Client: The target is a DUF705 domain-containing protein from Deinococcus.

Target sequence: MTPPPLAVYVDVDETLVRNAGRARIPIPAAIQHVRELAAQGAELYCWSSGGAAYARDSAREVGLEDVFTAFLPKPQVMLDDQPVGTW

Starting antibody Fv: VH: EVQLQQSGPELVKPGASVKVSCKASGYTFTDYEMYWVKQSHGKSLEWIGYIYPGSGVASYNQKFKGKATLTVDKSSSTAFMHLNSLTSEDSAVYYCARLPDEDSLYFDYWGQGTSVTVSS VL: DIVLTQSPASLAVSLGQRATISCKASQSSTISEDLLINWYQQKPGQPPKLLIYAADELASAIPARFSGSGSGTDFTLNIHPVQEEDAATYYCQQMTVMPYTFGGGTKLEIK

Co-folded model of the target and the binder:
Amino acid sequence: MTPPPLAVYVDVDETLVRNAGRARIPIPAAIQHVRELAAQGAELYCWSSGGAAYARDSAREVGLEDVFTAFLPKPQVMLDDQPVGTW
Amino acid sequence: EVQLQQSGPELVKPGASVKVSCKASGYTFTDYEMYWVKQSHGKSLEWIGYIYPGSGVASYNQKFKGKATLTVDKSSSTAFMHLNSLTSEDSAVYYCARLPDEDSLYFDYWGQGTSVTVSS
Amino acid sequence: DIVLTQSPASLAVSLGQRATISCKASQSSTISEDLLINWYQQKPGQPPKLLIYAADELASAIPARFSGSGSGTDFTLNIHPVQEEDAATYYCQQMTVMPYTFGGGTKLEIK
């Protein structure tokens, strides 16, 4: 049994893009880092408080749609037997 | 000072392949993406793709997938663009270009251009 | 793909006058209200040279007679006063939405 790949959750706002008034500016270094994680075999998920559709649309526009396994809303509530910090 | 020195002009026949080089100097080659741009004779510019020399990972404009392949040689600080199955539509000047920093999306540094002419 | 349409395709302007070049995007970004448009100058036999980035920011060492403006999908490059060395072709560009795209170019001639 092989260990699971590294799971990485990537936020959109102030992570893949930054705000500049009415514009959102892609952050090349962050986008490149995500591509490098994908090339290393990481399992990537994109999430946002703006919802799954917003996360997917954002990833598509910065050229990362194909590297993410799934697009998710950020949770407002989590039910888990362990605190997030222990993961 | 940053310099991008491209290989010389290419005159080739349809169906052949060509490899354009872009030798970088004046900065740490592995720290910056290298972009490639096509300019058809006297016409607008088209983005082909970019490659990150640190990892060798490339991203392509869908229009050029299958036509262009981007690679790097870290030891010589040189980026390469391979064009296959050439047709007259591939005749153009090709540029390599670089961003100024991680926060800016515009090309501040350009190679001098490489003319590729495909003639039957 | 975002298509950038420049107008006019060419113009001739007298020394000292104003040249105005338009760049219109076929659509906006899904996530960004404004596209960040770059402007390049290109003279024959040379690579493009950056003039304006982020719609209105003047690039280093570019004279203040060049200015950019616009928002949403409509952007403008202004050159005032026009000088002889400004004869060139001008391209707008967006790098907000992949694939990155350029306008068709506007050729400026000096009367």

Consultant: All structures and outcomes here are computed predictions, and none has been measured.

Client: Numbering each chain sequentially, what do heavy p.Ser59Tyr and light p.Ile31Phe do? Ser59 hydrogen-bonds to target Arg35, and Ile31 rests against target Tyr54 and Ser58.

Consultant: The pair is expected to reduce affinity, so the starting design stays. No reliable pose emerges, leaving the cause unclear.

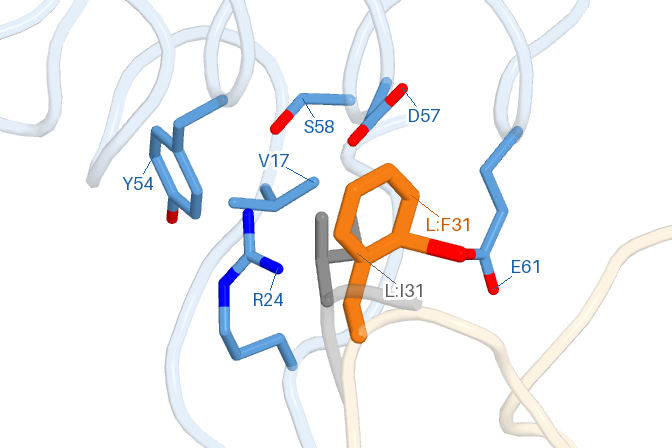
Light p.Ile31Phe near target Tyr54 and Ser58, with the old side chain gray, the new one orange and the target blue. These views use one predicted model apiece and draw its polar contacts as dashes; only those that persist from model to model count as bonds in the text.

Client: What about light p.Ile31Phe with light p.Thr30Val? Thr30 touches target Asp57 and hydrogen-bonds to Glu61.

Consultant: The predicted effect is strongly positive, and both replacements carry forward. Val30 keeps the backbone hydrogen bond to target Glu61 and lies against Asp57 and Ser58. Phe31 contacts target Val17, Arg24, Ile25, Pro26, Tyr54, Ser58 and Val62. Filling this largely nonpolar pocket probably outweighs the lost side-chain hydrogen bonds to Glu61, though neither replacement is isolated.

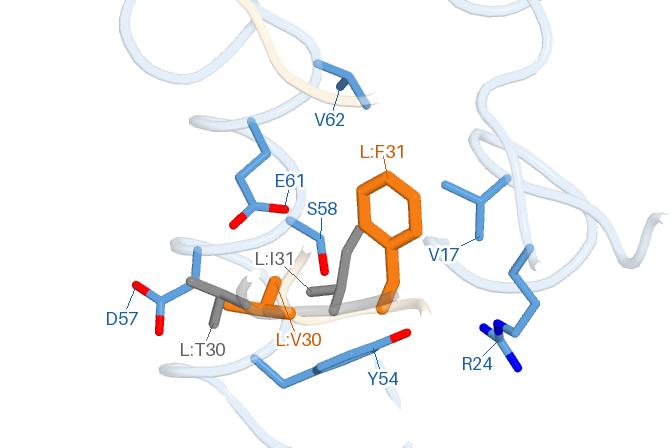
Light p.Ile31Phe and p.Thr30Val among target Val17, Tyr54, Ser58, Glu61 and Val62.

Client: Suppose we add heavy p.Glu33Ala and p.Ser59Tyr. Glu33 only grazes target Pro28 and Gln32, while Ser59 bonds to Arg35.

Consultant: The modelled interaction gets stronger, making this the best design so far. Ala33 has no lasting contact, while Tyr59 lies against target Arg35 and Gly63. Broader packing or the removal of an unpaired charge could be responsible. The contacts don't explain why Tyr59 and light Phe31 fared poorly together earlier.

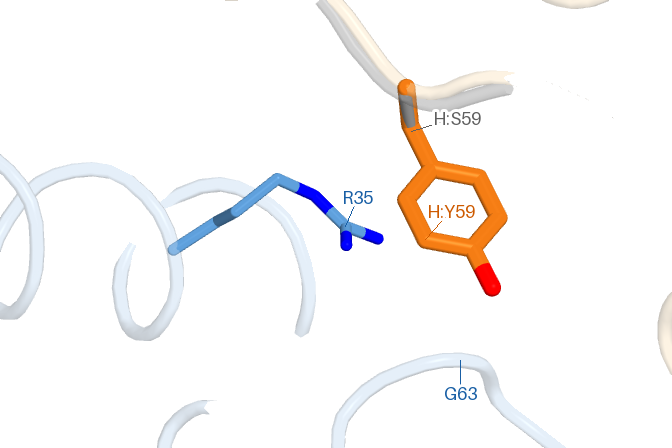
Heavy p.Ser59Tyr beside target Arg35 and Gly63.

Client: Heavy Ser55 hydrogen-bonds to target Glu36, and Tyr59 covers Arg35. How do heavy p.Ser55Arg and p.Tyr59Asp fare?

Consultant: This variant is expected to be a weaker binder and is set aside. Arg55 forms a salt bridge with target Glu36, and Asp59 with Arg35, but the Gly63 contact and heavy Tyr50's hydrogen bond to Arg35 disappear. The new charge pairs may not repay the cost of shedding water.

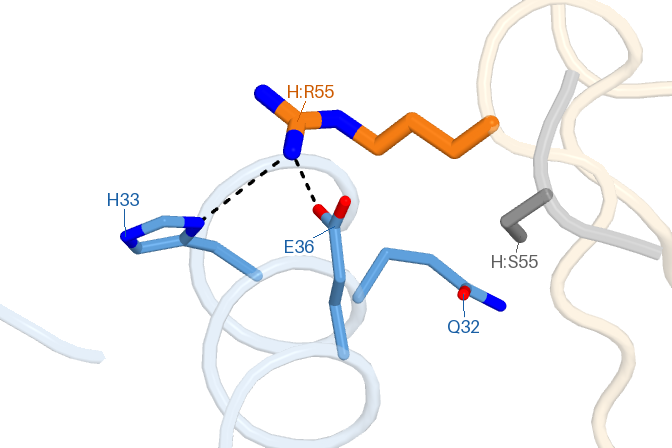
Heavy p.Ser55Arg near target Gln32, His33 and Glu36.

Client: And heavy p.Ser55Asn with p.Leu105Asp? Ser55 bonds to target Glu36; Leu105, in CDR-H3, sits on target Ile25, Pro26 and Pro28.

Consultant: The predicted effect is strongly negative, so neither is kept. There is no dependable pose. A carboxylate plausibly suits that nonpolar patch badly, but Asn55 may contribute too.

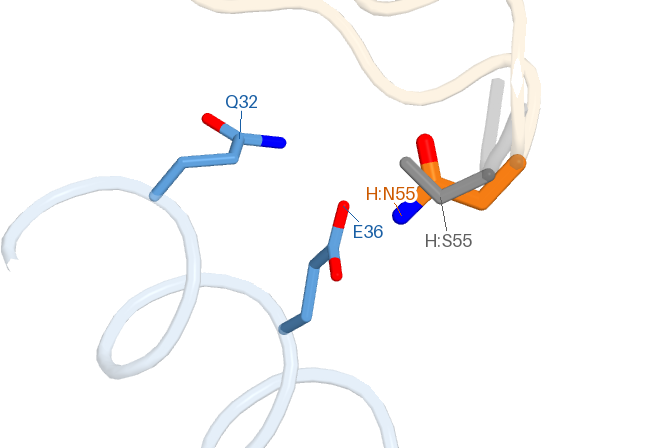
Heavy p.Ser55Asn overlaid on the earlier pose, near target Gln32 and Glu36.

Client: What happens with heavy p.Tyr52His and p.Leu105Arg? Tyr52 leans on target Gln32, and Leu105 covers that same patch.

Consultant: They are expected to reduce affinity and are dropped. His52 still meets target Gln32, and Arg105 reaches Pro26 and Pro28 but misses Ile25. A charge replacing nonpolar packing may be the cost, though the two effects can't be separated.

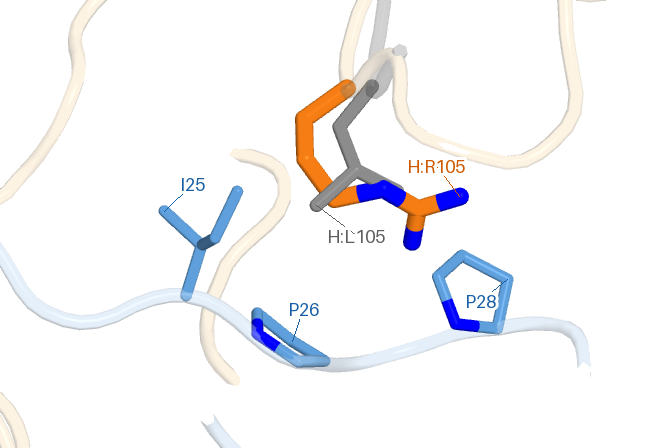
Heavy p.Leu105Arg beside target Ile25, Pro26 and Pro28.

Client: How about heavy p.Leu105Val alone, changing only the residue on target Ile25, Pro26 and Pro28?

Consultant: The modelled interaction gets much weaker, with no trustworthy pose, so Leu105 stays. Being nonpolar is apparently not enough: valine is shorter and branches nearer the backbone, so it may fit the patch poorly.

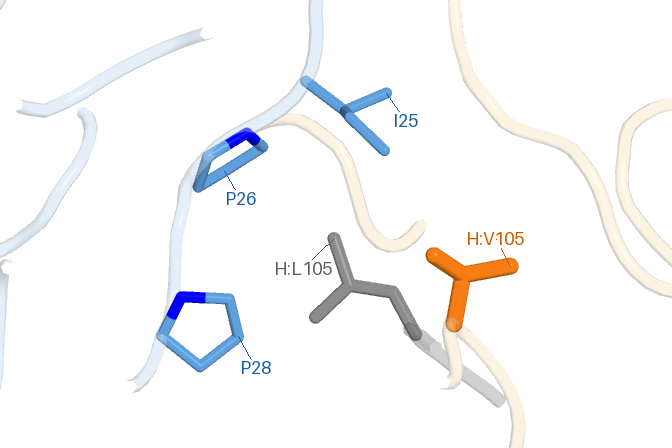
Heavy p.Leu105Val overlaid on the earlier pose, by target Ile25, Pro26 and Pro28.

Client: Consider heavy p.Ser55Phe and p.Tyr59Arg, replacing the partners of target Glu36 and Arg35, respectively.

Consultant: This is expected to be a far weaker binder and isn't retained. The pose shifts, and Phe55 loses target Glu36, only brushing Gln32. Arg59 pairs with target Asp66 but sits close to Arg35. Repulsion between the arginines and the lost hydrogen bond are both plausible causes.

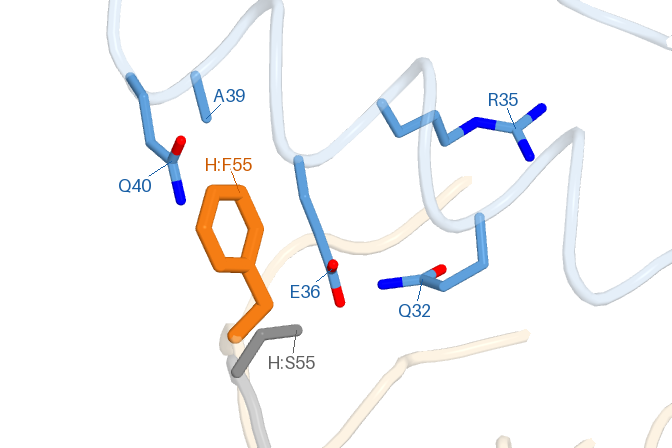
Heavy p.Ser55Phe near target Gln32, Arg35, Glu36 and Ala39.

Client: What does heavy p.Tyr52Val do by itself? That CDR-H2 tyrosine contacts target Gln32.

Consultant: It is expected to enhance affinity and joins the best design so far. Val52 still touches target Gln32, which gains a hydrogen bond from heavy Tyr35 and packing from heavy Tyr50, although Tyr50 gives up its bond to Arg35. Heavy Leu99 also settles on target Pro28. The smaller side chain probably lets its neighbours close in.

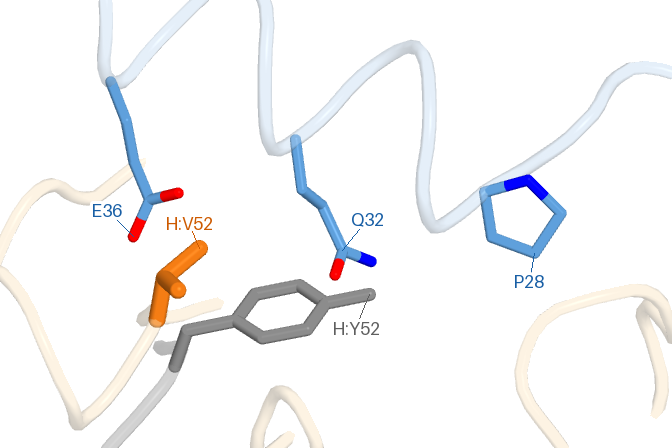
Heavy p.Tyr52Val near target Pro28, Gln32 and Glu36.

Client: From there, what about heavy p.Val52Phe and p.Leu105Thr? Val52 touches target Gln32, and Leu105 now rests on Pro26 and Pro28.

Consultant: The predicted effect is negative, so the design is unchanged. Phe52 contacts target Gln32 and Glu36, while Thr105 trades Pro26 for Ile25. Heavy Tyr35 and Tyr50 lose Gln32, suggesting the ring crowds them out, though Thr105 may also matter.

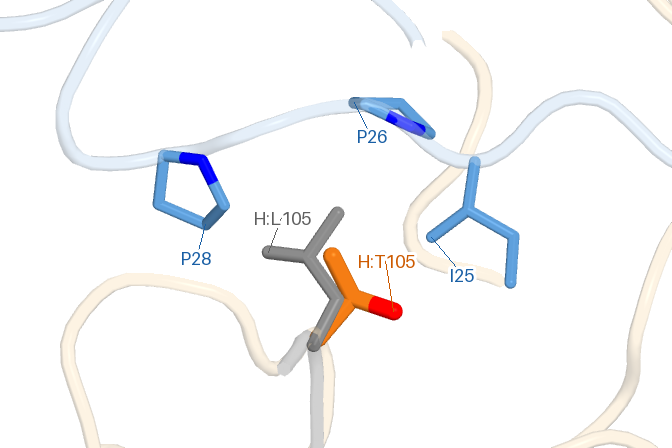
Heavy p.Leu105Thr beside target Ile25, Pro26 and Pro28.

Client: In CDR-L1, Ser28 just brushes target Glu61, and Val30 contacts Asp57, Ser58 and Glu61. What follows from light p.Ser28Met and p.Val30Tyr?

Consultant: The modelled interaction gets weaker, and both are left behind. Met28 finds no stable partner. Tyr30 keeps the backbone bond to target Glu61 and reaches Tyr54, but loses Ser58. A compact residue may fit this helix better, although the contacts don't settle it.

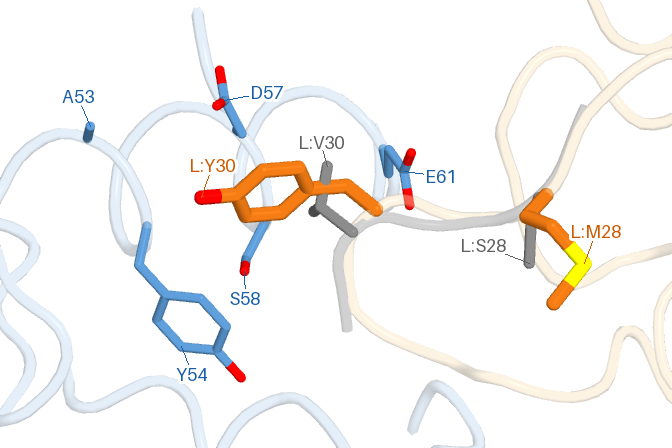
Light p.Val30Tyr and p.Ser28Met near target Tyr54, Asp57, Ser58 and Glu61.

Client: And light p.Glu33Gln? That glutamate now hardly reaches target Arg22.

Consultant: Predicted affinity is essentially unchanged, so Glu33 remains. Gln33 is just as marginal a contact, suggesting that this charge contributes little.

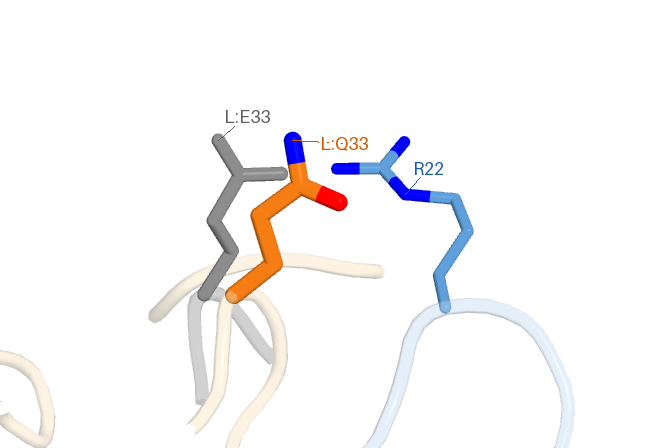
Light p.Glu33Gln near target Arg22.

Client: What of heavy p.Leu99Glu with light p.Asp34Gly? Leu99 sits on target Pro28, while Asp34 touches target Ala23 and forms a salt bridge with Arg22.

Consultant: They are expected to reduce affinity sharply and are discarded. No credible pose appears. Glycine cannot make the salt bridge, and glutamate is a poor partner for proline, so either could be responsible.

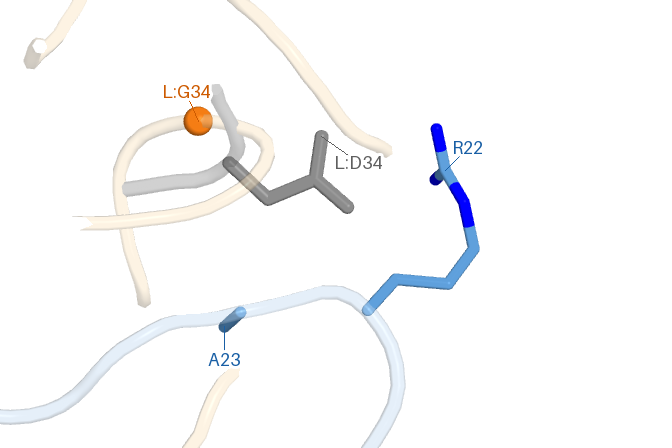
Light p.Asp34Gly overlaid on the earlier pose, near target Arg22 and Ala23.

Client: How does heavy p.Val52Phe fare alone, replacing the valine against target Gln32?

Consultant: It is expected to be a weaker binder, so Val52 stays. Phe52 touches target Gln32, but heavy Tyr35 and Tyr50 again lose it, and heavy Glu102 loses its backbone bond to target Ala29. This supports the idea that a ring here obstructs its neighbours.

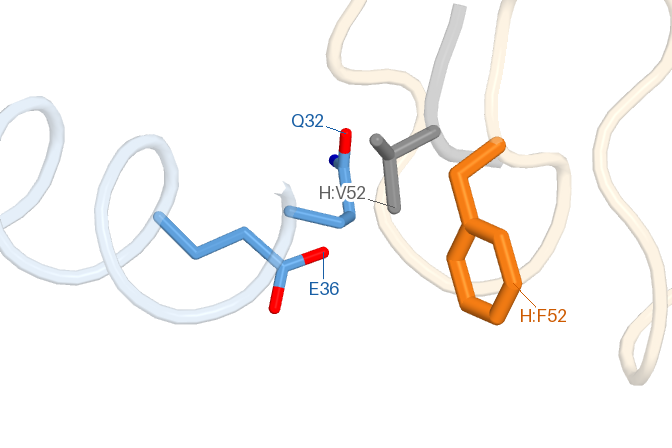
Heavy p.Val52Phe near target Gln32 and Glu36.

Client: What about heavy p.Leu99Glu with p.Ser104Asp? Leu99 rests on target Pro28, which Ser104 only skims.

Consultant: The predicted effect is strongly negative, and neither is adopted. Glu99 makes only glancing contact with target Pro28 and Gln32, Asp104 scarcely reaches Arg18, and heavy Glu102's backbone bond to Ala29 goes. Lost nonpolar packing and more charge in an already acidic loop may both hurt.

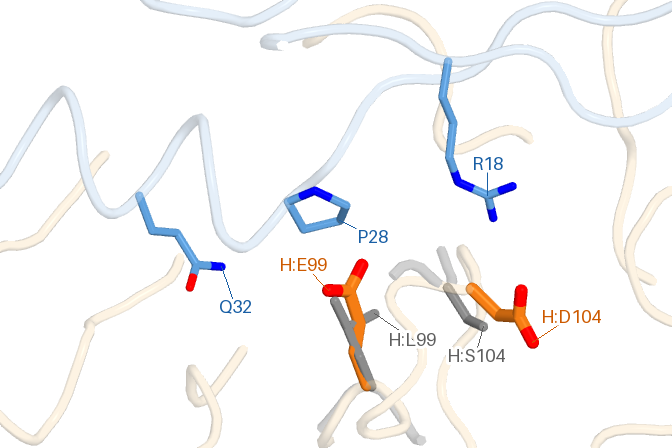
Heavy p.Leu99Glu and p.Ser104Asp near target Arg18, Pro28 and Gln32.

Client: Which design comes out best overall?

Consultant: The one carrying heavy p.Glu33Ala, p.Tyr52Val and p.Ser59Tyr with light p.Thr30Val and p.Ile31Phe. It is expected to be a far stronger binder than the start, with a confidently modelled interface.

Final sequence: VH: EVQLQQSGPELVKPGASVKVSCKASGYTFTDYAMYWVKQSHGKSLEWIGYIVPGSGVAYYNQKFKGKATLTVDKSSSTAFMHLNSLTSEDSAVYYCARLPDEDSLYFDYWGQGTSVTVSS VL: DIVLTQSPASLAVSLGQRATISCKASQSSVFSEDLLINWYQQKPGQPPKLLIYAADELASAIPARFSGSGSGTDFTLNIHPVQEEDAATYYCQQMTVMPYTFGGGTKLEIK

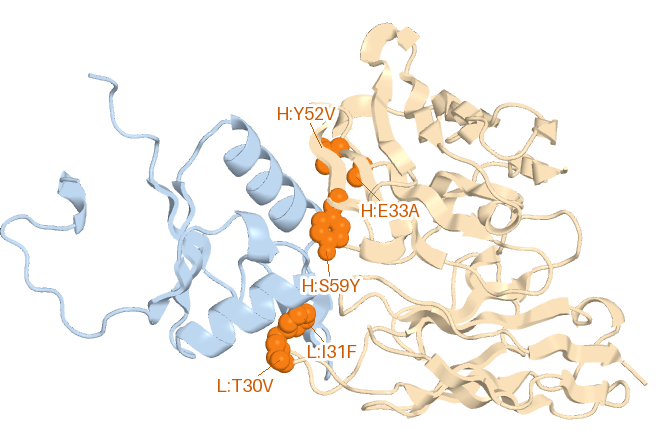
The whole final complex, with the target pale blue, the binder pale orange and the changed side chains as orange spheres.

Client: So what does this target want from a binder?

Consultant: The predictions favor close nonpolar packing supported by a few polar contacts. On the light chain, that means aromatic Phe31 in the pocket around target Val17, Pro26, Tyr54 and Val62, paired with compact Val30 by Glu61. Acidic Asp34 meets target Arg22, while position 33 tolerates losing its charge.

On the heavy chain, they favor leucines at 99 and 105 over the target's Pro26 and Pro28 patch, and a small valine at 52 that leaves Tyr35 and Tyr50 room to reach target Gln32. Small, polar Ser55 suits target Glu36, and aromatic Tyr59 suits Arg35.

The clearest things to avoid are valine at heavy 105 and a large ring at heavy 52, since single replacements isolate them. Charges at heavy 59, 99 or 105 and larger residues at heavy 55 also look unfavorable, even when salt bridges form, though that evidence comes only from paired replacements.